Biochemist: The target is an ArnR1-like winged helix-turn-helix domain-containing protein from Sulfolobales, possibly just one domain of it: MVKCSIEILNAILVAVYDATNGSLSAHVPLEAILRRFPGHLRGDVRRCVKELIKRGLLTLHPTRGSTTYQLTQRGLECATRLIKGEISSIEECY

The starting binder is a nanobody, numbered sequentially along its chain: EVQLVESGGGLVQPGGSLRLSCAASGFIPGYLSIAWFRQAPGKEREFVAESFLSGTLKYGASVVGRFTMSRDDSKNTVYLQMNSLRAEDTAVYYCAALVLLRNGPPKYYWGQGTLVTVSS

In silico complex, binder last:
């Protein structure tokens, strides 16, 4: 079991915000998230996106033939505060 | 503006050891990690090691078990201890800071590099 660094978790949430343009109705495939990261981190990102779902900041959006990822309301609020500099970590979202 | 300065490179015999330092200066908002990369002449840049601010460490497959990364937060410095050096470790070693930008993907900011030569 490999732990997810808080820095990776923060970065994934911001990456999903960027990929969805901050929209709660938009959803993106995993590749759109992965391509935002250096190659050597993509395995970590693939593993750690699941932790953000567990924390209620992302949710799965099933589509025909694939699974996509979407911000929850809480995730959007958290990402916005991170981007504005009001908080420094998703740990501060609760 | 952030600046990264590598030091500690030099000539070493196979089987030897060397310790590189990377000193960071300036303000780094959104800092996530400091990493080491290397580039041998005519080859692509290769990931070596990374230390996240939280303390998580990550190593490239070619160096795991031989290289160890550490930090001294009071000096804003990271170190790369390289043991059991081989000719294939010959490269310019770069320190890089990974920074999360407000509206974009994370990006590395690079130092100037320090040369390590492993030769008889």
């Amino acid at each position: 079991m490999v732990k997810c660094s808080i820095e990776i978790l923060n970065a994934i949430l911001v990456a999903v915000y960027d990929a969805t343009n901050g929209s709660l109705s938009a959803h993106v495939p995993l590749e759109a998230i992965l391509r935002r990261f250096p190659g050597h981190l993509r395995g970590d990102v693939r593993r750690c996106v699941k932790e953000l779902i567990k924390r209620g900041l992302l949710t799965l959006h099933p589509t025909r033939g694939s699974t996509t990822y979407q911000l929850t309301q809480r995730g959007l609020e958290c990402a916005t505060r991170l981007i504005k500099g009001e908080i420094s970590s998703i740990e501060e979202c609760y | 503006e952030v600046q990264l300065v590598e030091s500690g490179g030099g000539l070493v015999q196979p089987g030897g050891s060397l310790r590189l330092s990377c000193a960071a200066s300036g303000f780094i908002p959104g800092y996530l990690s400091i990493a080491w990369f290397r580039q041998a002449p005519g080859k692509e840049r290769e990931f070596v090691a990374e230390s996240f601010l939280s303390g998580t460490l990550k190593y490239g497959a070619s160096v795991v078990g031989r290289f160890t990364m550490s930090r001294d937060d009071s000096k804003n410095t990271v170190y790369l201890q390289m043991n059991s050096l081989r000719a294939e470790d010959t490269a310019v070693y770069y320190c890089a800071a990974l920074v999360l930008l407000r509206n974009g993907p994370p990006k590395y900011y690079w130092g100037q590099g320090t040369l390590v030569t492993v030769s008889s």

Structural biologist: All the structures and binding outcomes here are computed predictions, and none has been measured.

Biochemist: What does Leu100Val, in the binder's CDR3, do to affinity?

Structural biologist: Predicted affinity decreases. Leu100 rests against the target's Ala11 and Val14, a hydrophobic patch on a helix. Valine is shorter and may not reach it, but the mutant has no reliable pose in which to check that. Leucine stays.

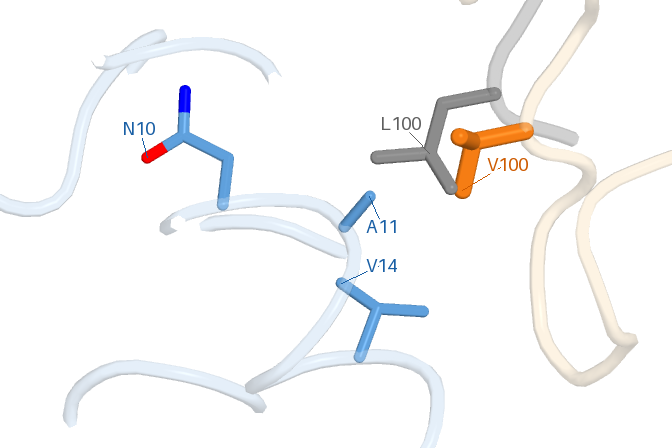
Leu100Val near the target's Asn10, Ala11 and Val14, with the old side chain gray, the new one orange and target residues blue. Each close-up shows one of several predicted models, with close polar atoms joined by dashes; the text follows the consensus of the predictions, so the two can differ.

Biochemist: Would Pro106Arg/Tyr108Arg, also in CDR3, strengthen the grip?

Structural biologist: No, the modelled grip weakens. In the baseline, Pro106 lies against the target's Phe37, while Tyr108 contacts its Pro38 and His40 and hydrogen-bonds to that histidine. Two flexible cations may suit this ring-rich surface poorly, though the mutant's placement is uncertain and I can't separate the two mutations.

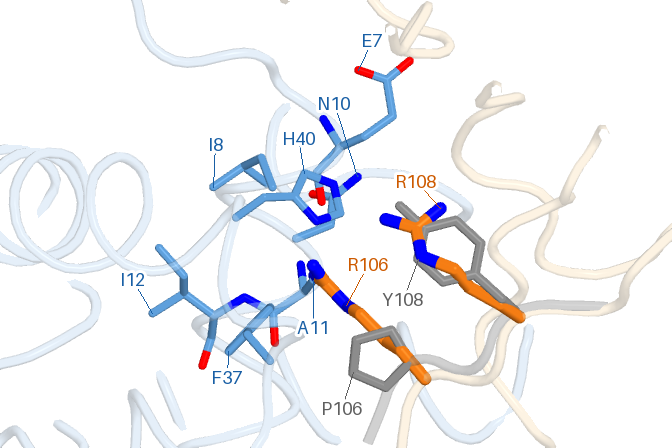
Pro106Arg/Tyr108Arg laid onto the earlier pose, near the target's Ala11, Phe37 and His40.

Biochemist: Which binds more tightly, Pro105Trp or the baseline?

Structural biologist: The mutant, by a large predicted margin. Proline at this CDR3 position contacts only the target's Arg36, whereas tryptophan covers Arg35 too. A broad aromatic ring suits arginines, offering both nonpolar packing and possible cation–π attraction. The binder's Phe52 and Thr56 also pick up the target's Ser5, and its Pro106 picks up Arg36. This becomes the baseline.

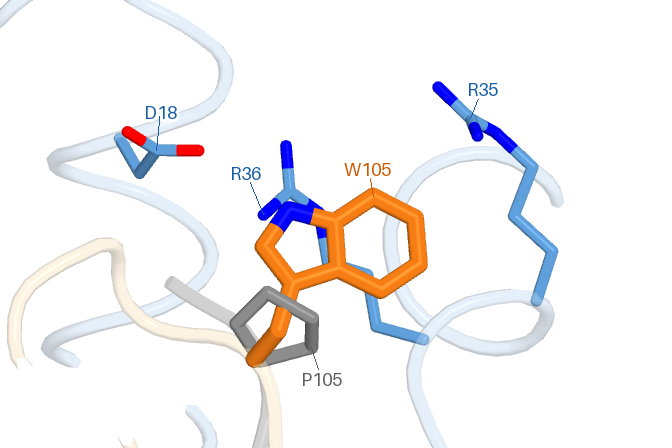
Pro105Trp beside the target's Asp18, Arg35 and Arg36.

Biochemist: Does Trp105Gln bind more or less avidly than that?

Structural biologist: Less avidly, the prediction says. Glutamine only grazes the target's Arg36 and loses Arg35. Its small polar amide apparently can't replace the ring's broad face.

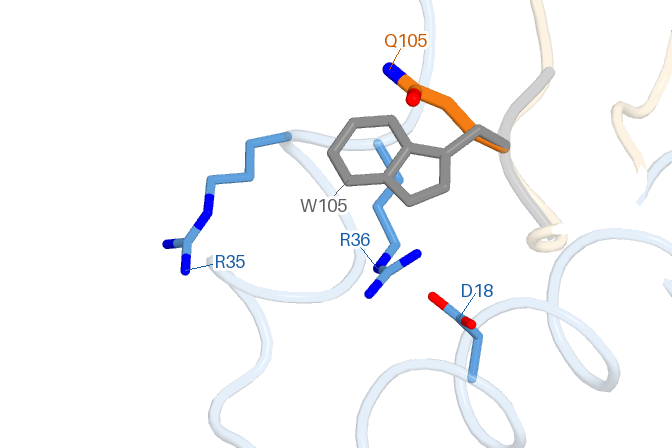
Trp105Gln with the target's Asp18, Arg35 and Arg36.

Biochemist: If we make Trp105Glu, do we lose affinity?

Structural biologist: Yes, computed affinity falls. Glutamate could in principle pair with the target's arginines, but it forms no salt bridge and just brushes Arg36. Together with glutamine, that suggests the site rewards surface coverage more than opposite charge. We keep Trp105.

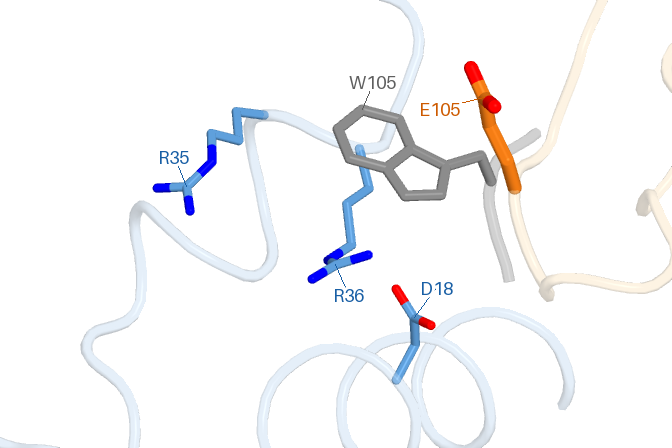
Trp105Glu next to the target's Asp18, Arg35 and Arg36.

Biochemist: How does Thr56Val, in CDR2, affect affinity?

Structural biologist: Predicted affinity increases. Both side chains sit against Ser5 in a target loop, so the contact pattern doesn't explain the gain. Valine has nearly the same shape, with a methyl replacing the hydroxyl, and may be cheaper to bury. Val56 joins the baseline.

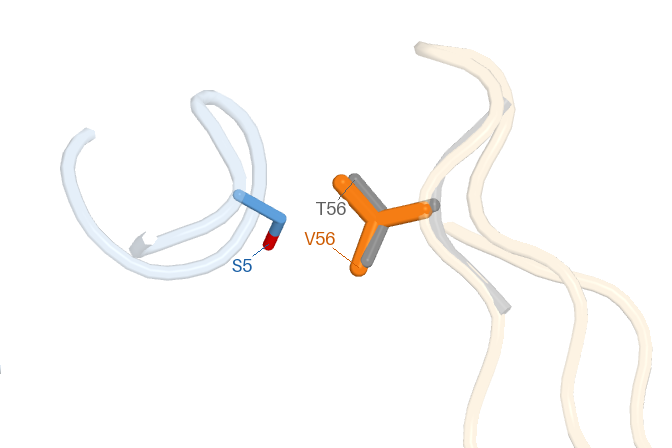
Thr56Val beside the target's Ser5.

Biochemist: Would Phe52Leu, in the same loop, tighten the hold?

Structural biologist: No, the expected hold is far weaker. The binder's Phe52 spans the target's Ser5, Glu7, Ile8 and Leu41, linking separate stretches of chain. Leucine is hydrophobic too, but probably too small to fill that space. The mutant can't be placed with confidence, so that remains an inference.

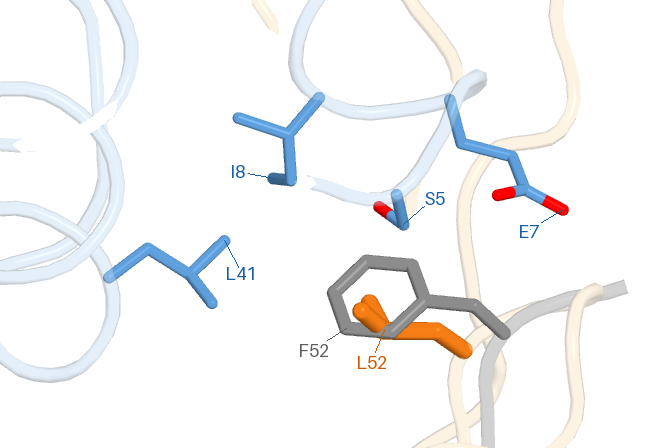
Phe52Leu among the target's Ser5, Glu7, Ile8 and Leu41.

Biochemist: Between the CDR3 mutant Leu98Phe/Leu100Lys and the baseline, which binds more tightly?

Structural biologist: The baseline is predicted to, by a wide margin. Phe98 settles against the target's Pro38 and Leu41, which leucine only skims. But Lys100 leaves the target's Ala11 and Val14 and scarcely reaches Leu82, while the binder's Pro106 loses Arg36 and Phe37. New contacts from the binder's Lys58 and Trp105 don't compensate. I suspect the charge at a hydrophobic patch, though neither mutation is isolated.

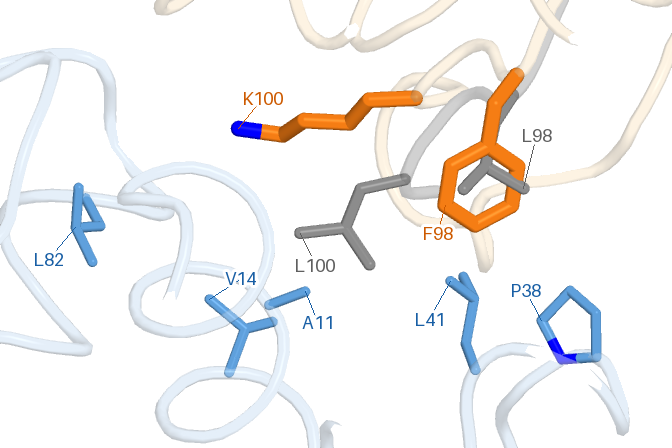
Leu98Phe/Leu100Lys with the target's Ala11, Val14, Pro38, Leu41 and Leu82.

Biochemist: Is Pro106Met a more or less avid binder?

Structural biologist: About equally avid in the model. Methionine keeps the target's Phe37 and trades Arg36 for Pro38, which the binder's Leu98 now contacts as well. That looks like an even exchange, so the baseline stands.

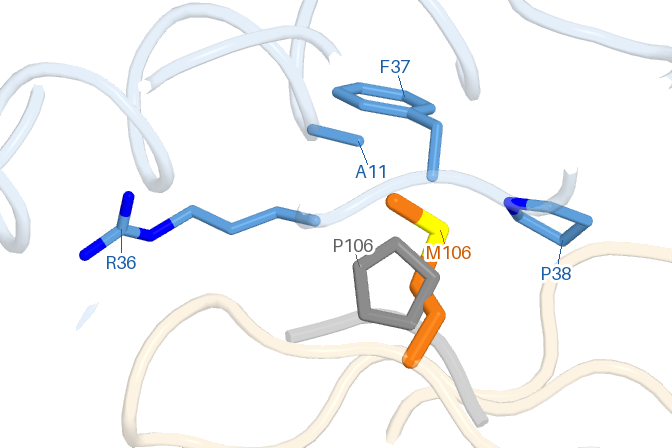
Pro106Met near the target's Ala11, Arg36, Phe37 and Pro38.

Biochemist: Does Pro106Leu cost us affinity?

Structural biologist: No, we gain predicted affinity. Leucine gives up proline's packing on the target's Arg36 but fits against Ala11 and Phe37, and its backbone hydrogen-bonds to that of Arg36. The binder's Leu98 again reaches Pro38. Replacing proline frees a backbone NH, but methionine does that too, so leucine's branched shape probably matters. We carry Leu106 forward.

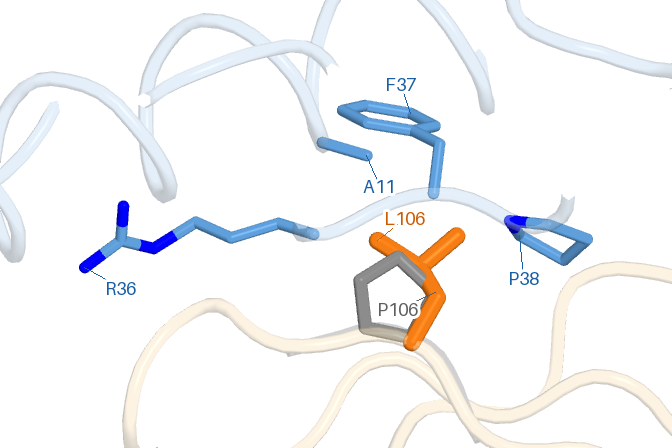
Pro106Leu near the target's Ala11, Arg36, Phe37 and Pro38.

Biochemist: What is the effect of Leu53His, in CDR2?

Structural biologist: There's no discernible change in computed affinity. Either residue hydrogen-bonds to the target's Glu7 through its own backbone, which may be why the side chain matters little. Leu53 stays.

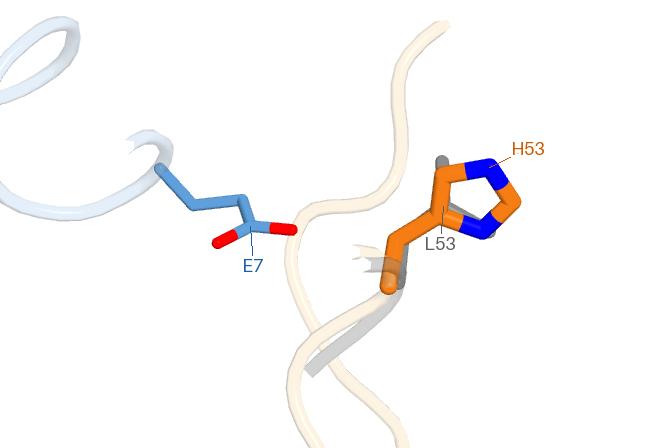
Leu53His beside the target's Glu7.

Biochemist: Would Glu50Leu/Ser54Arg, both in CDR2, improve the grip?

Structural biologist: No, the predicted grip is much weaker. Glu50's hydrogen bond to the target's His40 goes, with leucine making only glancing contact with His40 and Leu41. Arg54 forms a salt bridge to the target's Glu91 but loses both of serine's hydrogen bonds to Glu7. The binder's Leu98 and Leu106 also slip off Pro38 and Ala11, respectively. One new ion pair seems a poor trade, though either mutation could be responsible.

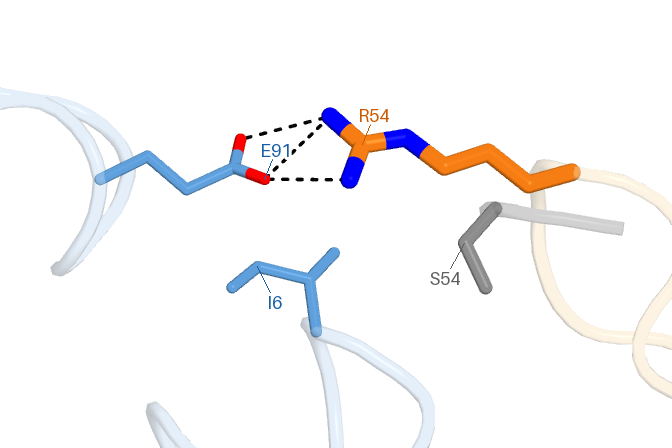
Ser54Arg from the double mutant near the target's Ile6 and Glu91, with the old binder laid onto the new pose.

Biochemist: Compare Pro29Arg/Val99Arg, in CDR1 and CDR3, with the baseline. Which binds more tightly?

Structural biologist: The prediction favors the mutant. Neither position touches the target consistently, before or after, so contacts don't explain it. Loop shape or longer-range electrostatics might contribute, and I can't credit either arginine alone. Both enter the baseline.

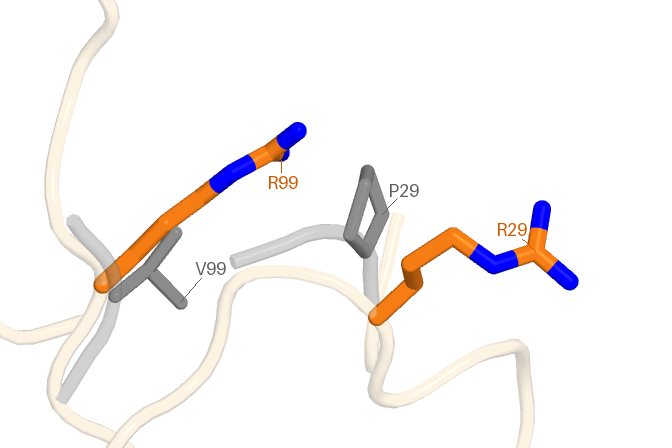
Pro29Arg/Val99Arg with the old binder laid onto the new pose and no target residue close enough to draw.

Biochemist: Does Tyr108Asp bind more or less avidly?

Structural biologist: It's expected to bind less avidly. Aspartate has no lasting target contact, giving up tyrosine's packing on Pro38 and His40 and its hydrogen bond to His40. The binder's Trp105 gains a hydrogen bond to the target's Asp18, but Phe52 loses Leu41 and Leu106 loses Ala11. Tyrosine's reach and ring both seem useful here.

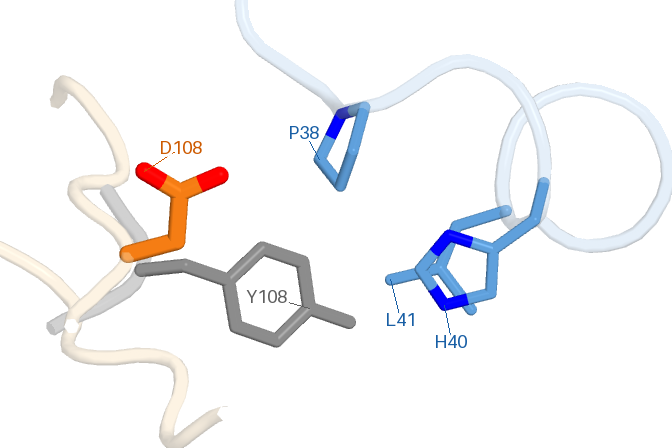
Tyr108Asp near the target's Pro38, His40 and Leu41.

Biochemist: If we make Leu106Glu, does affinity drop?

Structural biologist: Yes, modelled affinity falls sharply. Glutamate contacts the target's Pro38 but loses Ala11, Phe37 and the backbone bond to Arg36. The binder's Leu100 shifts from Ala11 and Val14 onto the target's Phe37, and the binder's own Phe37 leaves His40. A new salt bridge from the binder's Arg102 to Asp18 doesn't rescue it. A charge in this nonpolar niche probably unsettles the whole loop.

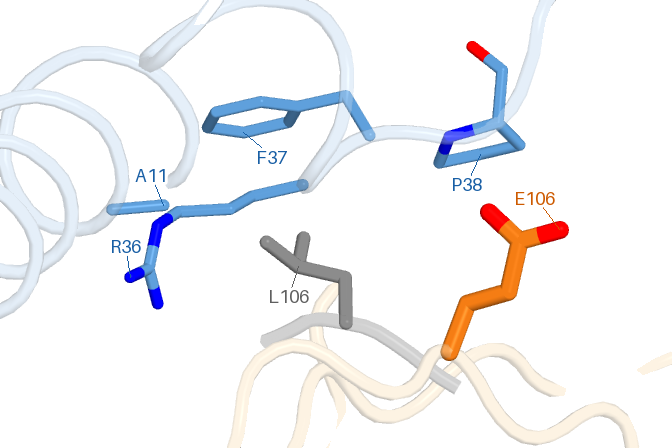
Leu106Glu with the target's Ala11, Arg36, Phe37 and Pro38.

Biochemist: What does Ser54Arg do on its own?

Structural biologist: Predicted affinity decreases. Arginine keeps the backbone hydrogen bond to the target's Glu7, lies against Ile6 and Glu7, and forms a salt bridge to Glu91. However, serine's side-chain bond to Glu7 is gone. That short, well-placed bond may be worth more than an ion pair at the end of a flexible side chain.

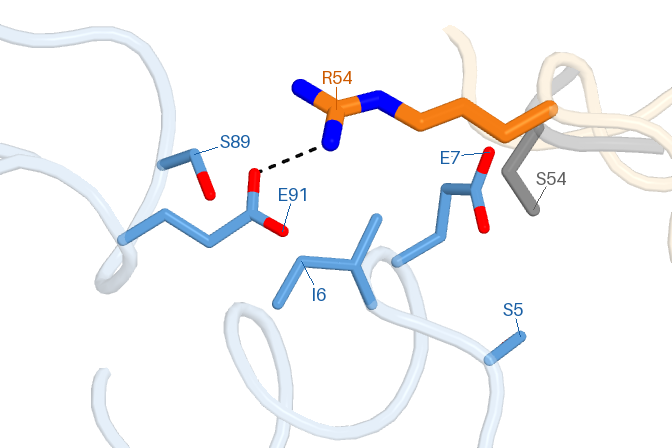
Ser54Arg near the target's Ile6, Glu7 and Glu91.

Biochemist: Would Phe52Leu strengthen the grip in the current baseline?

Structural biologist: No, the computed grip is again far weaker. Leucine hardly reaches the target's Ser5, Glu7 and Ile8, and misses Leu41. The binder's Val56 loses Ser5, and its Phe37 and Lys58 lose His40, although Glu50 now presses against that histidine. The phenyl ring seems to seat its neighbors as well as itself.

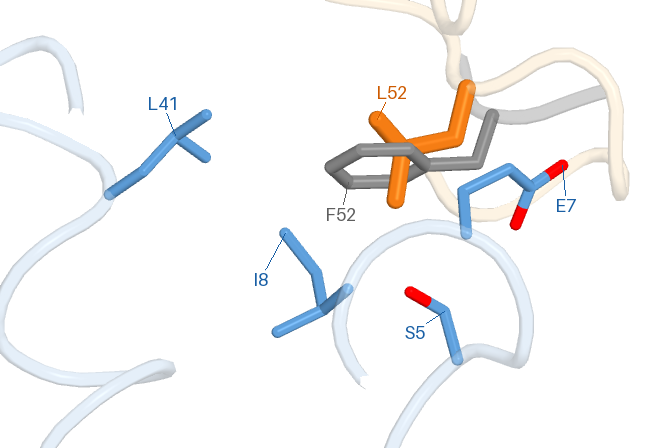
Phe52Leu in the updated baseline, with the target's Ser5, Glu7, Ile8 and Leu41.

Biochemist: Which binds more tightly, the CDR3 mutant Gly104Asn or the baseline?

Structural biologist: The baseline, according to the prediction. Glycine lightly brushes the target's Val14, Ala15, Asp18 and Arg36. Asparagine contacts Val14 and Asp18 properly and hydrogen-bonds to Asp18, yet the binder's Leu100 and Leu106 both lose Ala11, with Leu106 picking up Pro38. The added side chain may push the loop off its hydrophobic seat.

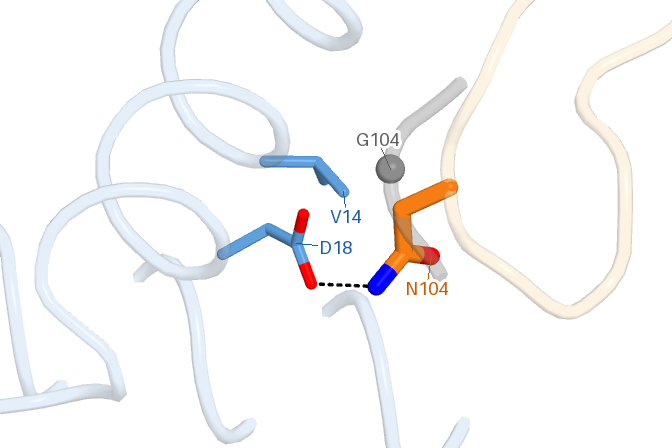
Gly104Asn beside the target's Val14 and Asp18.

Biochemist: So which design is best overall?

Structural biologist: The one carrying Pro29Arg/Thr56Val/Val99Arg/Pro105Trp/Pro106Leu, which has a confidently modelled interface and is predicted to bind far better than the start: EVQLVESGGGLVQPGGSLRLSCAASGFIRGYLSIAWFRQAPGKEREFVAESFLSGVLKYGASVVGRFTMSRDDSKNTVYLQMNSLRAEDTAVYYCAALRLLRNGWLKYYWGQGTLVTVSS

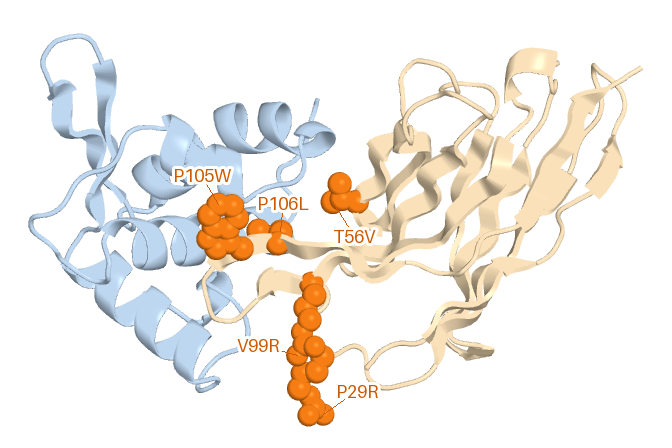
The final complex, with the target pale blue, the binder pale orange and side chains that differ from the start as orange spheres.

Biochemist: What does this target want from a binder?

Structural biologist: The predictions favor close nonpolar packing backed by a few well-placed hydrogen bonds. In CDR3, that means a broad aromatic at 105 over the target's Arg35 and Arg36, leucines at 100 and 106 against its Ala11, Val14 and Phe37, and glycine at 104. In CDR2, they favor phenylalanine at 52 bridging to the target's Ile8 and Leu41, serine at 54 bonding to Glu7, and valine at 56 against Ser5.

The target's His40 is surrounded by the binder's Phe37, Phe47, Glu50, Lys58 and Tyr108, with Lys58 also pairing with the target's Asp44, though of these only Tyr108 is changed alone. Binder position 53 tolerates histidine, and arginines at 29 and 99 help as a pair for unclear reasons.

The predictions argue against shrinking the side chains at 52, 100 or 105, putting acidic residues at 105, 106 or 108, and adding a salt bridge or hydrogen bond at the expense of contacts that already fit.